Side-chain preferences of a minibinder against a SiaC family protein

The target is a SiaC family regulatory phosphoprotein domain-containing protein from Bacteroidota, possibly a single domain of it: MDNLLIEGTINTPKIDFNATTNLLKIWGRSIPEHPINFYKPIENWLDTYITTSPEEITLEIYLDYLNTHSTECMYILLKKLANYQSTLSKNVKVVWLYDEDDEDMESMGEDISDIVKLPIELKTL

The starting design is a 92-residue minibinder: NPEEPLEGEDPQQTAYRIIREAEPAPEEDVEEAVGSVDRSKMDSAAAYQRAVAQKLRKLGYSIGQTGLAIKRRFGTFPLLLYLELRYEAENQ

Folding the sequences together gives this model.
Amino acid sequence: MDNLLIEGTINTPKIDFNATTNLLKIWGRSIPEHPINFYKPIENWLDTYITTSPEEITLEIYLDYLNTHSTECMYILLKKLANYQSTLSKNVKVVWLYDEDDEDMESMGEDISDIVKLPIELKTL
Amino acid sequence: NPEEPLEGEDPQQTAYRIIREAEPAPEEDVEEAVGSVDRSKMDSAAAYQRAVAQKLRKLGYSIGQTGLAIKRRFGTFPLLLYLELRYEAENQ
């Protein structure tokens, strides 16, 4: 299947999802003007990707800010991965990256890890 | 369905509205849900709140009633917990 590459802007993250390496990256800032339109192709790509039954998935996330709608969309993406891991016993690793002095993003990573039930590695840049 | 998002509401606004409008669950049922979850076996306060919320949902209380009980007992109804409960309701 094709990779997904969406270039970042000042208000939307860069998306670099590689189906060959199974390395999925989300990097930047998420305050899209139209959150549903921005995230829908990402969700669709992930749904198709999961049907190819990859044995290992690594998702790297760095966001210096995300609004409430982006939080909902991120939750949906992570929940899809959690369900994939638990139902098919696949190896899914999430790396939540945050700036050293960003206590809000650190806390969000901790809360997501506890709610979504995925092994999430919290790392400073 | 009064818990459906209203036009122009973001998820946090929906969560606040539905708990504000909810009829409280009976305190006895809330206390039983809290007591049935062993806090010492939970990795965090968030995990504990999720388990208590799920018990209340299994008793048949709406997301709003559940969220109100969580807010009254734990001081807040977190956005991520609301999203989890909504996801479970939509995908059951």
């Amino acid at each position: 299947m094709d990779n997904l590459l969406i270039e970042g802007t000042i208000n939307t993250p860069k998306i670099d999802f590689n189906a060959t390496t199974n390395l999925l990256k989300i990097w930047g800032r998420s305050i899209p003007e139209h959150p549903i339109n921005f995230y829908k192709p990402i969700e669709n790509w992930l749904d198709t990707y999961i049907t190819t039954s990859p044995e290992e998935i690594t998702l790297e996330i760095y966001l210096d800010y995300l609004n409430t709608h982006s939080t909902e969309c991120m939750y949906i993406l992570l929940k899809k991965l959690a369900n994939y891991q638990s139902t098919l016993s696949k190896n899914v690793k999430v790396v939540w990256l945050y700036d050293e002095d960003d206590e809000d993003m650190e806390s969000m990573g901790e809360d997501i890890s506890d709610i979504v039930k995925l092994p999430i590695e919290l790392k400073t840049l | 369905n009064p818990e459906e998002p209203l036009e122009g509401e973001d998820p946090q606004q929906t969560a606040y509205r539905i708990i504000r409008e909810a009829e409280p669950a009976p305190e006895e049922d809330v206390e039983e849900a809290v007591g049935s979850v062993d806090r010492s076996k939970m990795d965090s306060a968030a995990a504990y709140q999720r388990a208590v919320a799920q018990k209340l949902r299994k008793l048949g209380y709406s997301i709003g009633q559940t969220g109100l009980a969580i807010k009254r007992r734990f001081g807040t109804f977190p956005l991520l917990l609301y999203l989890e409960l909504r996801y479970e309701a939509e995908n059951q």

Every structure and effect described here comes from computation rather than measurement.

The site has two mainly helical parts. One presents the target's Thr68, His69, Thr71, Glu72, Tyr75, Lys79 and Asn83; the other sets its hydrophobic Met108, Ile112 and Ile115 among Asp111, Asp114 and Lys117. Binder helix 5 spans both, while the start of helix 1 meets the first, and helix 3 and its preceding loop meet the second. Each step changes the binder and is compared with the baseline, the best design up to that point.

1. Pro11Gly removes a helix 1 ring that rests against target Thr68, His69 and Glu72. The modelled interface deteriorates sharply, and no reliable binding arrangement emerges. Glycine offers no side chain and may loosen the start of the helix.

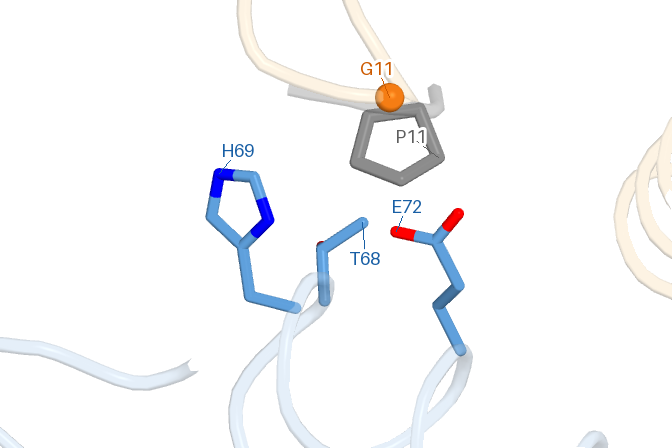
Pro11Gly overlaid on the baseline pose, with the old residue gray, the new one orange, and target Thr68, His69 and Glu72 blue. Only one of the repeated predictions is pictured each time, with dashes for its possible hydrogen bonds; the text counts only contacts that most of the models share.

2. Pro11Glu replaces the same ring, while Tyr87Glu replaces a helix 5 residue that touches target Lys79 and Tyr75 and hydrogen-bonds to Asn83. Predicted affinity is far lower, with the binder's position uncertain. Repulsion from target Glu72 may contribute, but neither change is tested alone.

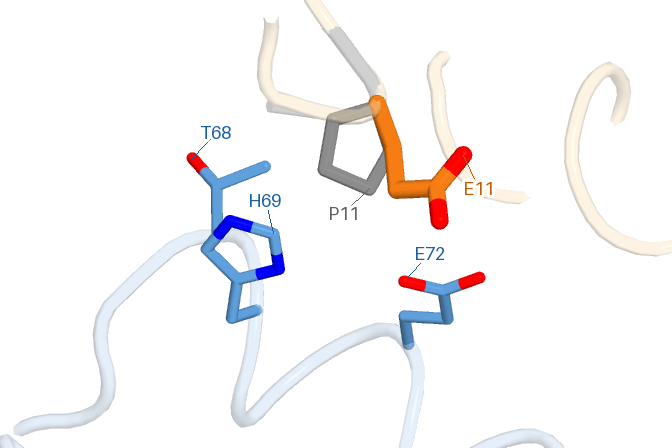
Pro11Glu overlaid on the baseline pose beside target Thr68, His69 and Glu72.

3. Asp43Pro alters a loop residue with no stable target contact. The modelled interface improves, and this variant becomes the baseline. Proline makes no lasting contact either, and binder Leu83 loses target Thr71, so contacts do not explain the gain. A stiffer loop before helix 3 might.

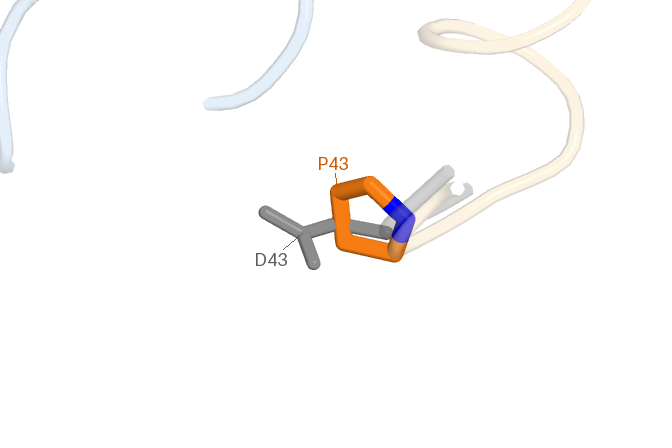
Asp43Pro, with no target residue near enough to show.

4. Leu80Val and Leu83Gly shorten two helix 5 leucines, the first lying against target Asp111, Ile112 and Ile115, the second against Glu72 and Tyr75. Together they are predicted to diminish binding greatly. The binder has no convincing placement, probably because its central hydrophobic surface shrinks.

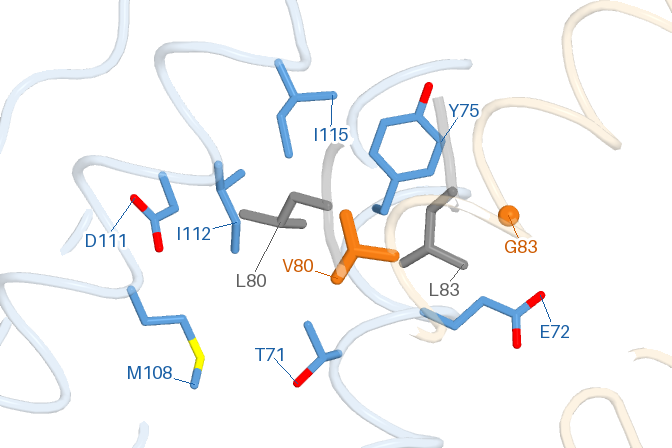
Leu80Val and Leu83Gly with target Glu72, Tyr75, Ile112 and Ile115.

5. Pro11Arg replaces the proline beside target Thr68, His69 and Glu72, and Arg86Glu reverses a charge that forms a salt bridge with that glutamate. Predicted affinity is much lower, and the pose is unresolved. Trading attraction for repulsion could be responsible, as could arginine's bulk.

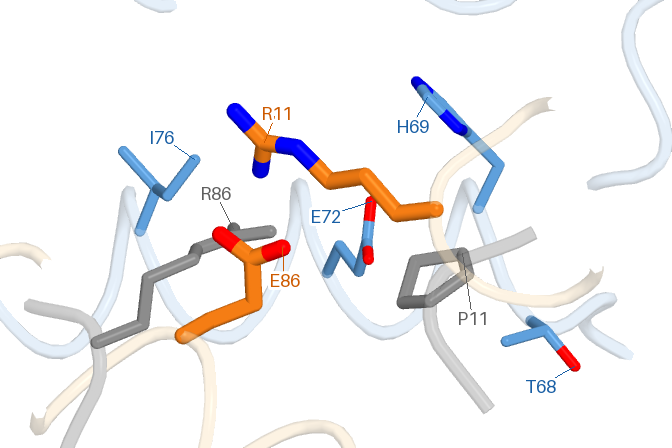
Pro11Arg and Arg86Glu with target Thr68, His69 and Glu72.

6. Leu80Gln puts an amide where leucine meets target Asp111, Ile112 and Ile115. The modelled interface deteriorates severely, leaving no trustworthy pose. Since glutamine is similar in size, the likely cost is burying a polar group against the isoleucines.

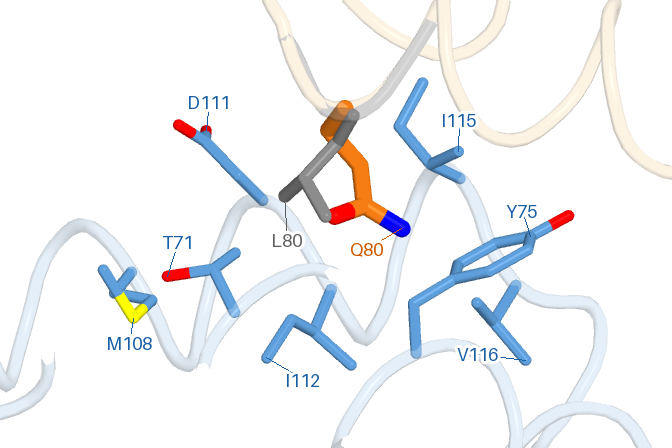
Leu80Gln overlaid on the baseline pose among target Tyr75, Met108, Ile112 and Ile115.

7. Pro11Thr and Leu83Phe change the proline at target Thr68, His69 and Glu72 and the leucine at Glu72 and Tyr75. Predicted affinity is lower. Threonine hydrogen-bonds to target Glu72 and phenylalanine adds Thr71, but binder Asp10 and Leu79 lose target Thr68 and Thr71, respectively. These losses may outweigh the gains.

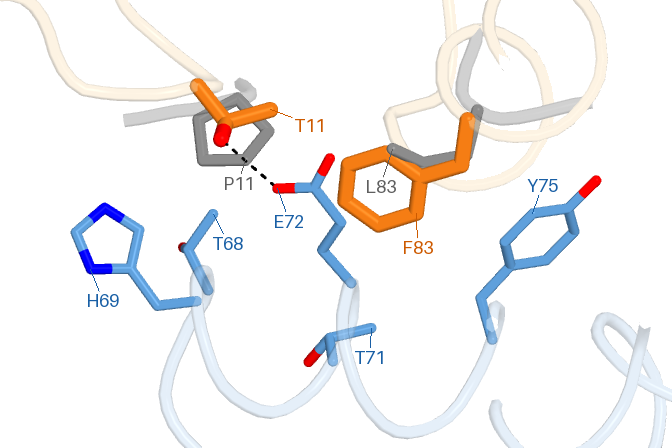
Pro11Thr and Leu83Phe with target Thr68, Thr71, Glu72 and Tyr75.

8. Ser44Arg replaces a loop serine hydrogen-bonded to target Asp114, and Leu80Tyr enlarges the leucine facing Asp111, Ile112 and Ile115. The pair is predicted to diminish binding steeply, and no dependable complex results. Tyrosine may be too large and polar here, although its effect is not isolated.

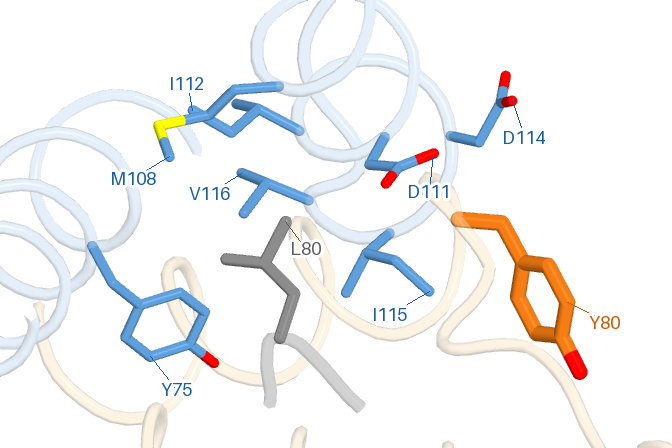
Leu80Tyr overlaid on the baseline pose among target Tyr75, Asp111, Ile112 and Ile115.

9. Pro11Tyr introduces an aromatic ring where proline touches target Thr68, His69 and Glu72. Predicted affinity is far lower, and the binder cannot be placed with confidence. This corner of the site probably has little room for bulk.

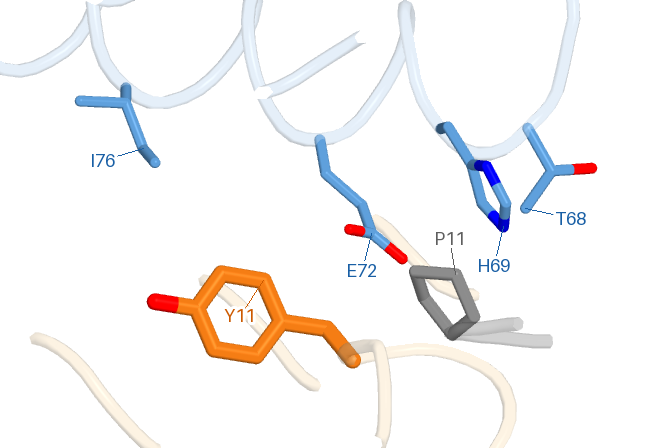
Pro11Tyr with target Thr68, His69 and Glu72.

10. Arg50Trp replaces a helix 3 arginine that contacts target Ile115 and hydrogen-bonds to its backbone, close to the positive Lys79 and Lys117. The modelled interface is essentially unchanged in quality, so the baseline stands. Tryptophan finds no persistent partner, though binder Ala46 gains contact with target Ile115. Relief from repulsion may offset the lost interactions.

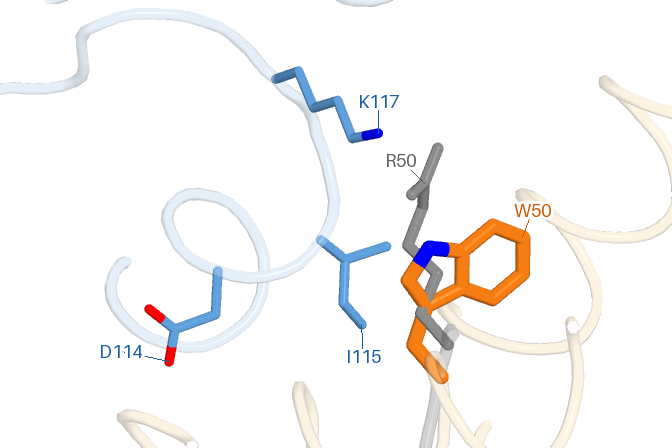
Arg50Trp with target Asp114, Ile115 and Lys117.

11. Ala46Ile enlarges a helix 3 residue that only grazes target Asp114 and Ile115. This is predicted to boost binding greatly and is carried forward. Isoleucine settles against target Asp111 and Ile115, apparently filling space that alanine leaves open and extending the hydrophobic patch around binder Leu80.

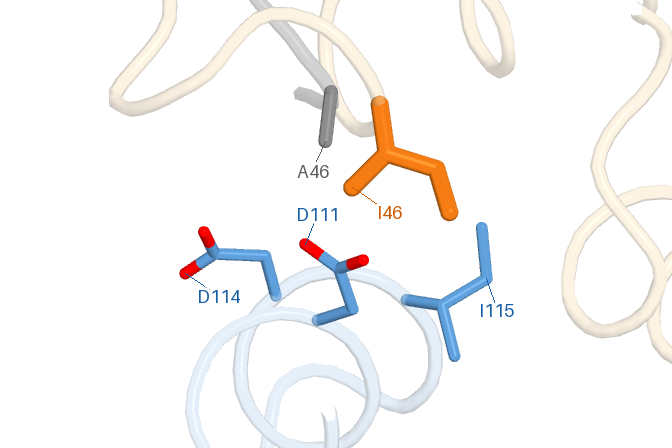
Ala46Ile with target Asp111, Asp114 and Ile115.

12. Pro11Ser replaces the proline at target Thr68, His69 and Glu72, and Arg50Leu replaces the arginine at Ile115. Predicted affinity is higher, and both changes enter the baseline. Serine hydrogen-bonds to target Glu72, leucine keeps the Ile115 contact, and the backbone of binder Leu83 gains a hydrogen bond to target Tyr75. Leucine plausibly removes repulsion while preserving packing, unlike tryptophan, but the credit cannot be divided.

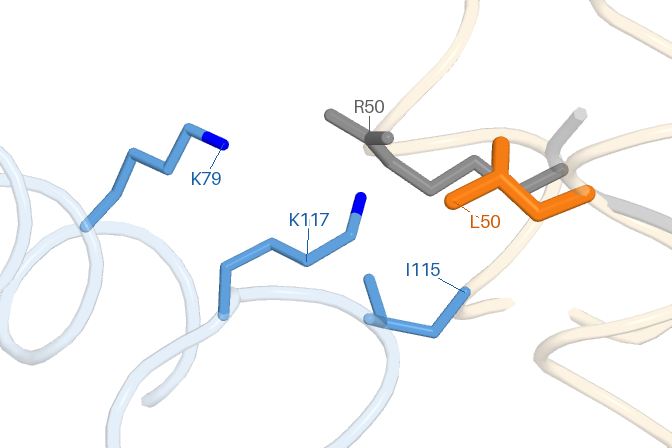
Arg50Leu with target Lys79, Ile115 and Lys117.

13. Pro43Lys removes a proline that now touches target Asp114, and Arg86His replaces the arginine paired with Glu72. The modelled interface deteriorates markedly. The binder shifts: lysine merely brushes target Ser107, Glu110 and Asp111, histidine has no consistent contact, and binder Asp10 leaves target Thr68. The lost salt bridge and a looser loop may both matter.

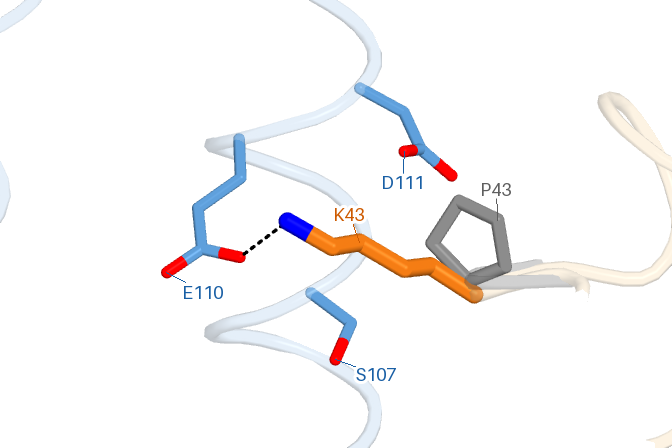
Pro43Lys near target Ser107, Glu110 and Asp111, with the previous binder overlaid on the new pose.

14. Leu83Tyr places a ring where leucine meets target Glu72 and Tyr75. Predicted affinity is about the same, and leucine stays. Tyrosine retains both neighbours and adds target Thr71, which binder Leu79 loses, while binder Gln12 replaces Asp10 at target Thr68. Contacts seem redistributed without net benefit.

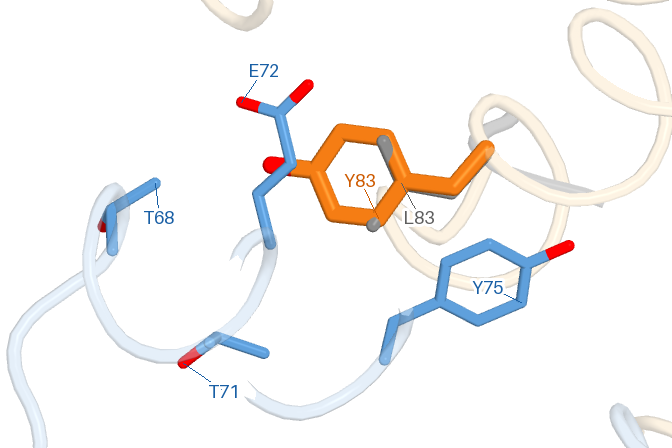
Leu83Tyr with target Thr68, Thr71, Glu72 and Tyr75.

15. Leu79Ser and Leu83Arg substitute polar residues for the helix 5 leucines at target Thr71 and at Glu72 and Tyr75. They are predicted to diminish binding substantially. Serine loses its hold, and the new arginine forms a salt bridge with target Glu72 while binder Arg86 loses its own. Hydrophobic surface appears to be sacrificed for a mere exchange of partners.

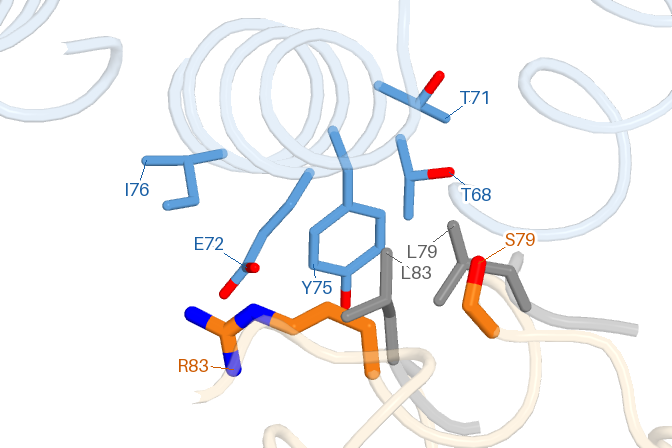
Leu79Ser and Leu83Arg with target Thr71, Glu72 and Tyr75.

16. Pro43Tyr changes only the loop proline resting on target Asp114. The modelled interface deteriorates. Tyrosine makes no stable contact, which fits the idea that proline's backbone constraint matters more here than side-chain size.

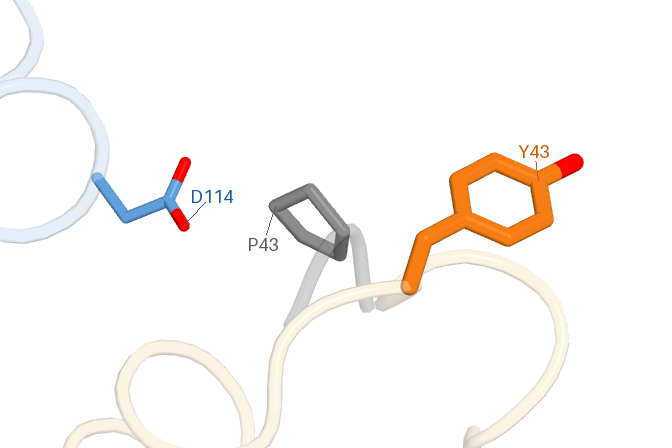
Pro43Tyr with target Asp114.

17. Tyr87Asp shortens a residue that lies on target Lys79 and hydrogen-bonds to Asn83. Predicted affinity holds roughly level, and the baseline keeps tyrosine. Aspartate only skims target Tyr75 and Lys79, suggesting that the ring is dispensable and that Pro11Glu is the likelier cause in step 2.

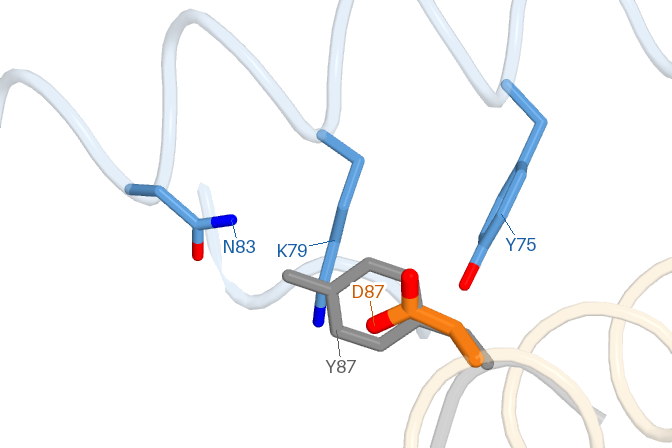
Tyr87Asp with target Tyr75, Lys79 and Asn83.

18. Ser44Arg replaces the serine bonded to target Asp114, and Leu79Asn replaces the leucine on Thr71. The combination is predicted to diminish binding. Arginine forms salt bridges with target Glu110 and Asp114, but asparagine scarcely reaches Thr68 and Thr71, and binder Pro43 loses target Asp114. The new charge pairs apparently fail to compensate for lost packing.

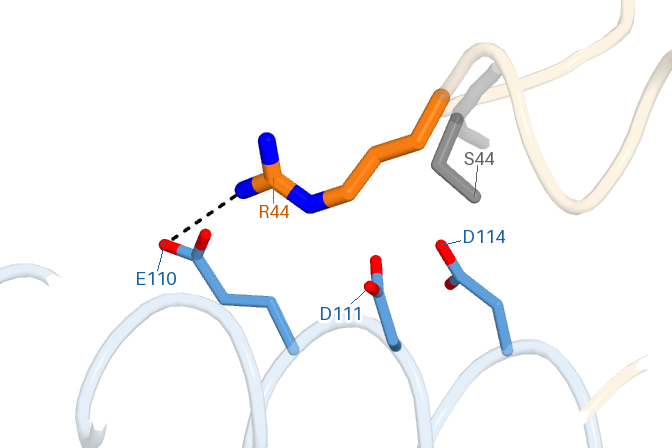
Ser44Arg with target Glu110, Asp111 and Asp114.

19. Leu83Arg replaces the leucine at target Glu72 and Tyr75, while Glu84Asp shortens a helix 5 glutamate that hydrogen-bonds to target Tyr75, pairs with Lys79 and touches Ile115. Predicted affinity is far lower, with no well-defined pose. Aspartate may fall short of these partners, and arginine may suit its position poorly.

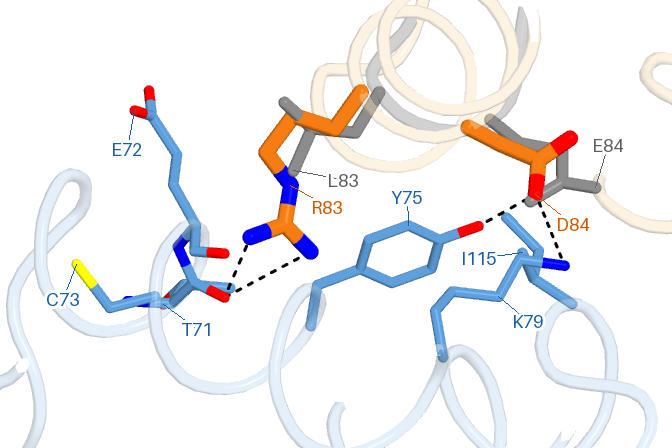
Leu83Arg and Glu84Asp with target Glu72, Tyr75, Lys79 and Ile115.

The best design overall is that of step 12, combining Pro11Ser, Asp43Pro, Ala46Ile and Arg50Leu, with far higher predicted affinity than the start: NPEEPLEGEDSQQTAYRIIREAEPAPEEDVEEAVGSVDRSKMPSAIAYQLAVAQKLRKLGYSIGQTGLAIKRRFGTFPLLLYLELRYEAENQ

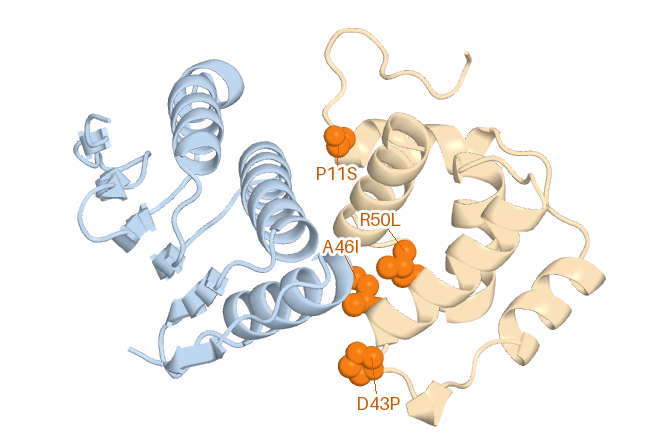
The final complex, with the target pale blue, the binder pale orange and side chains that differ from the start as orange spheres.

Against this target, the predictions favor a hydrophobic centre: binder Leu80 against target Tyr75 and Ile112, with binder Ile46 and Leu50 covering target Ile115. Isoleucine at binder position 46 gives the clearest individual gain. Binder Leu79 and Leu83 extend this surface over target Thr71, Glu72 and Tyr75, and tyrosine is tolerated in place of Leu83.

Around that centre, the favored binder has proline at position 43, Ser44 bonded to target Asp114, Glu84 reaching target Tyr75 and Lys79, and both a small Ser11 and a positive Arg86 engaging target Glu72. Binder position 87 appears permissive. The predictions disfavor glycine or bulk at binder position 11, tyrosine at 43 and a polar residue at 80. On the weaker evidence of paired changes, they also disfavor polar residues at 79, glycine or arginine at 83, and disturbing the salt bridges from 84 and 86.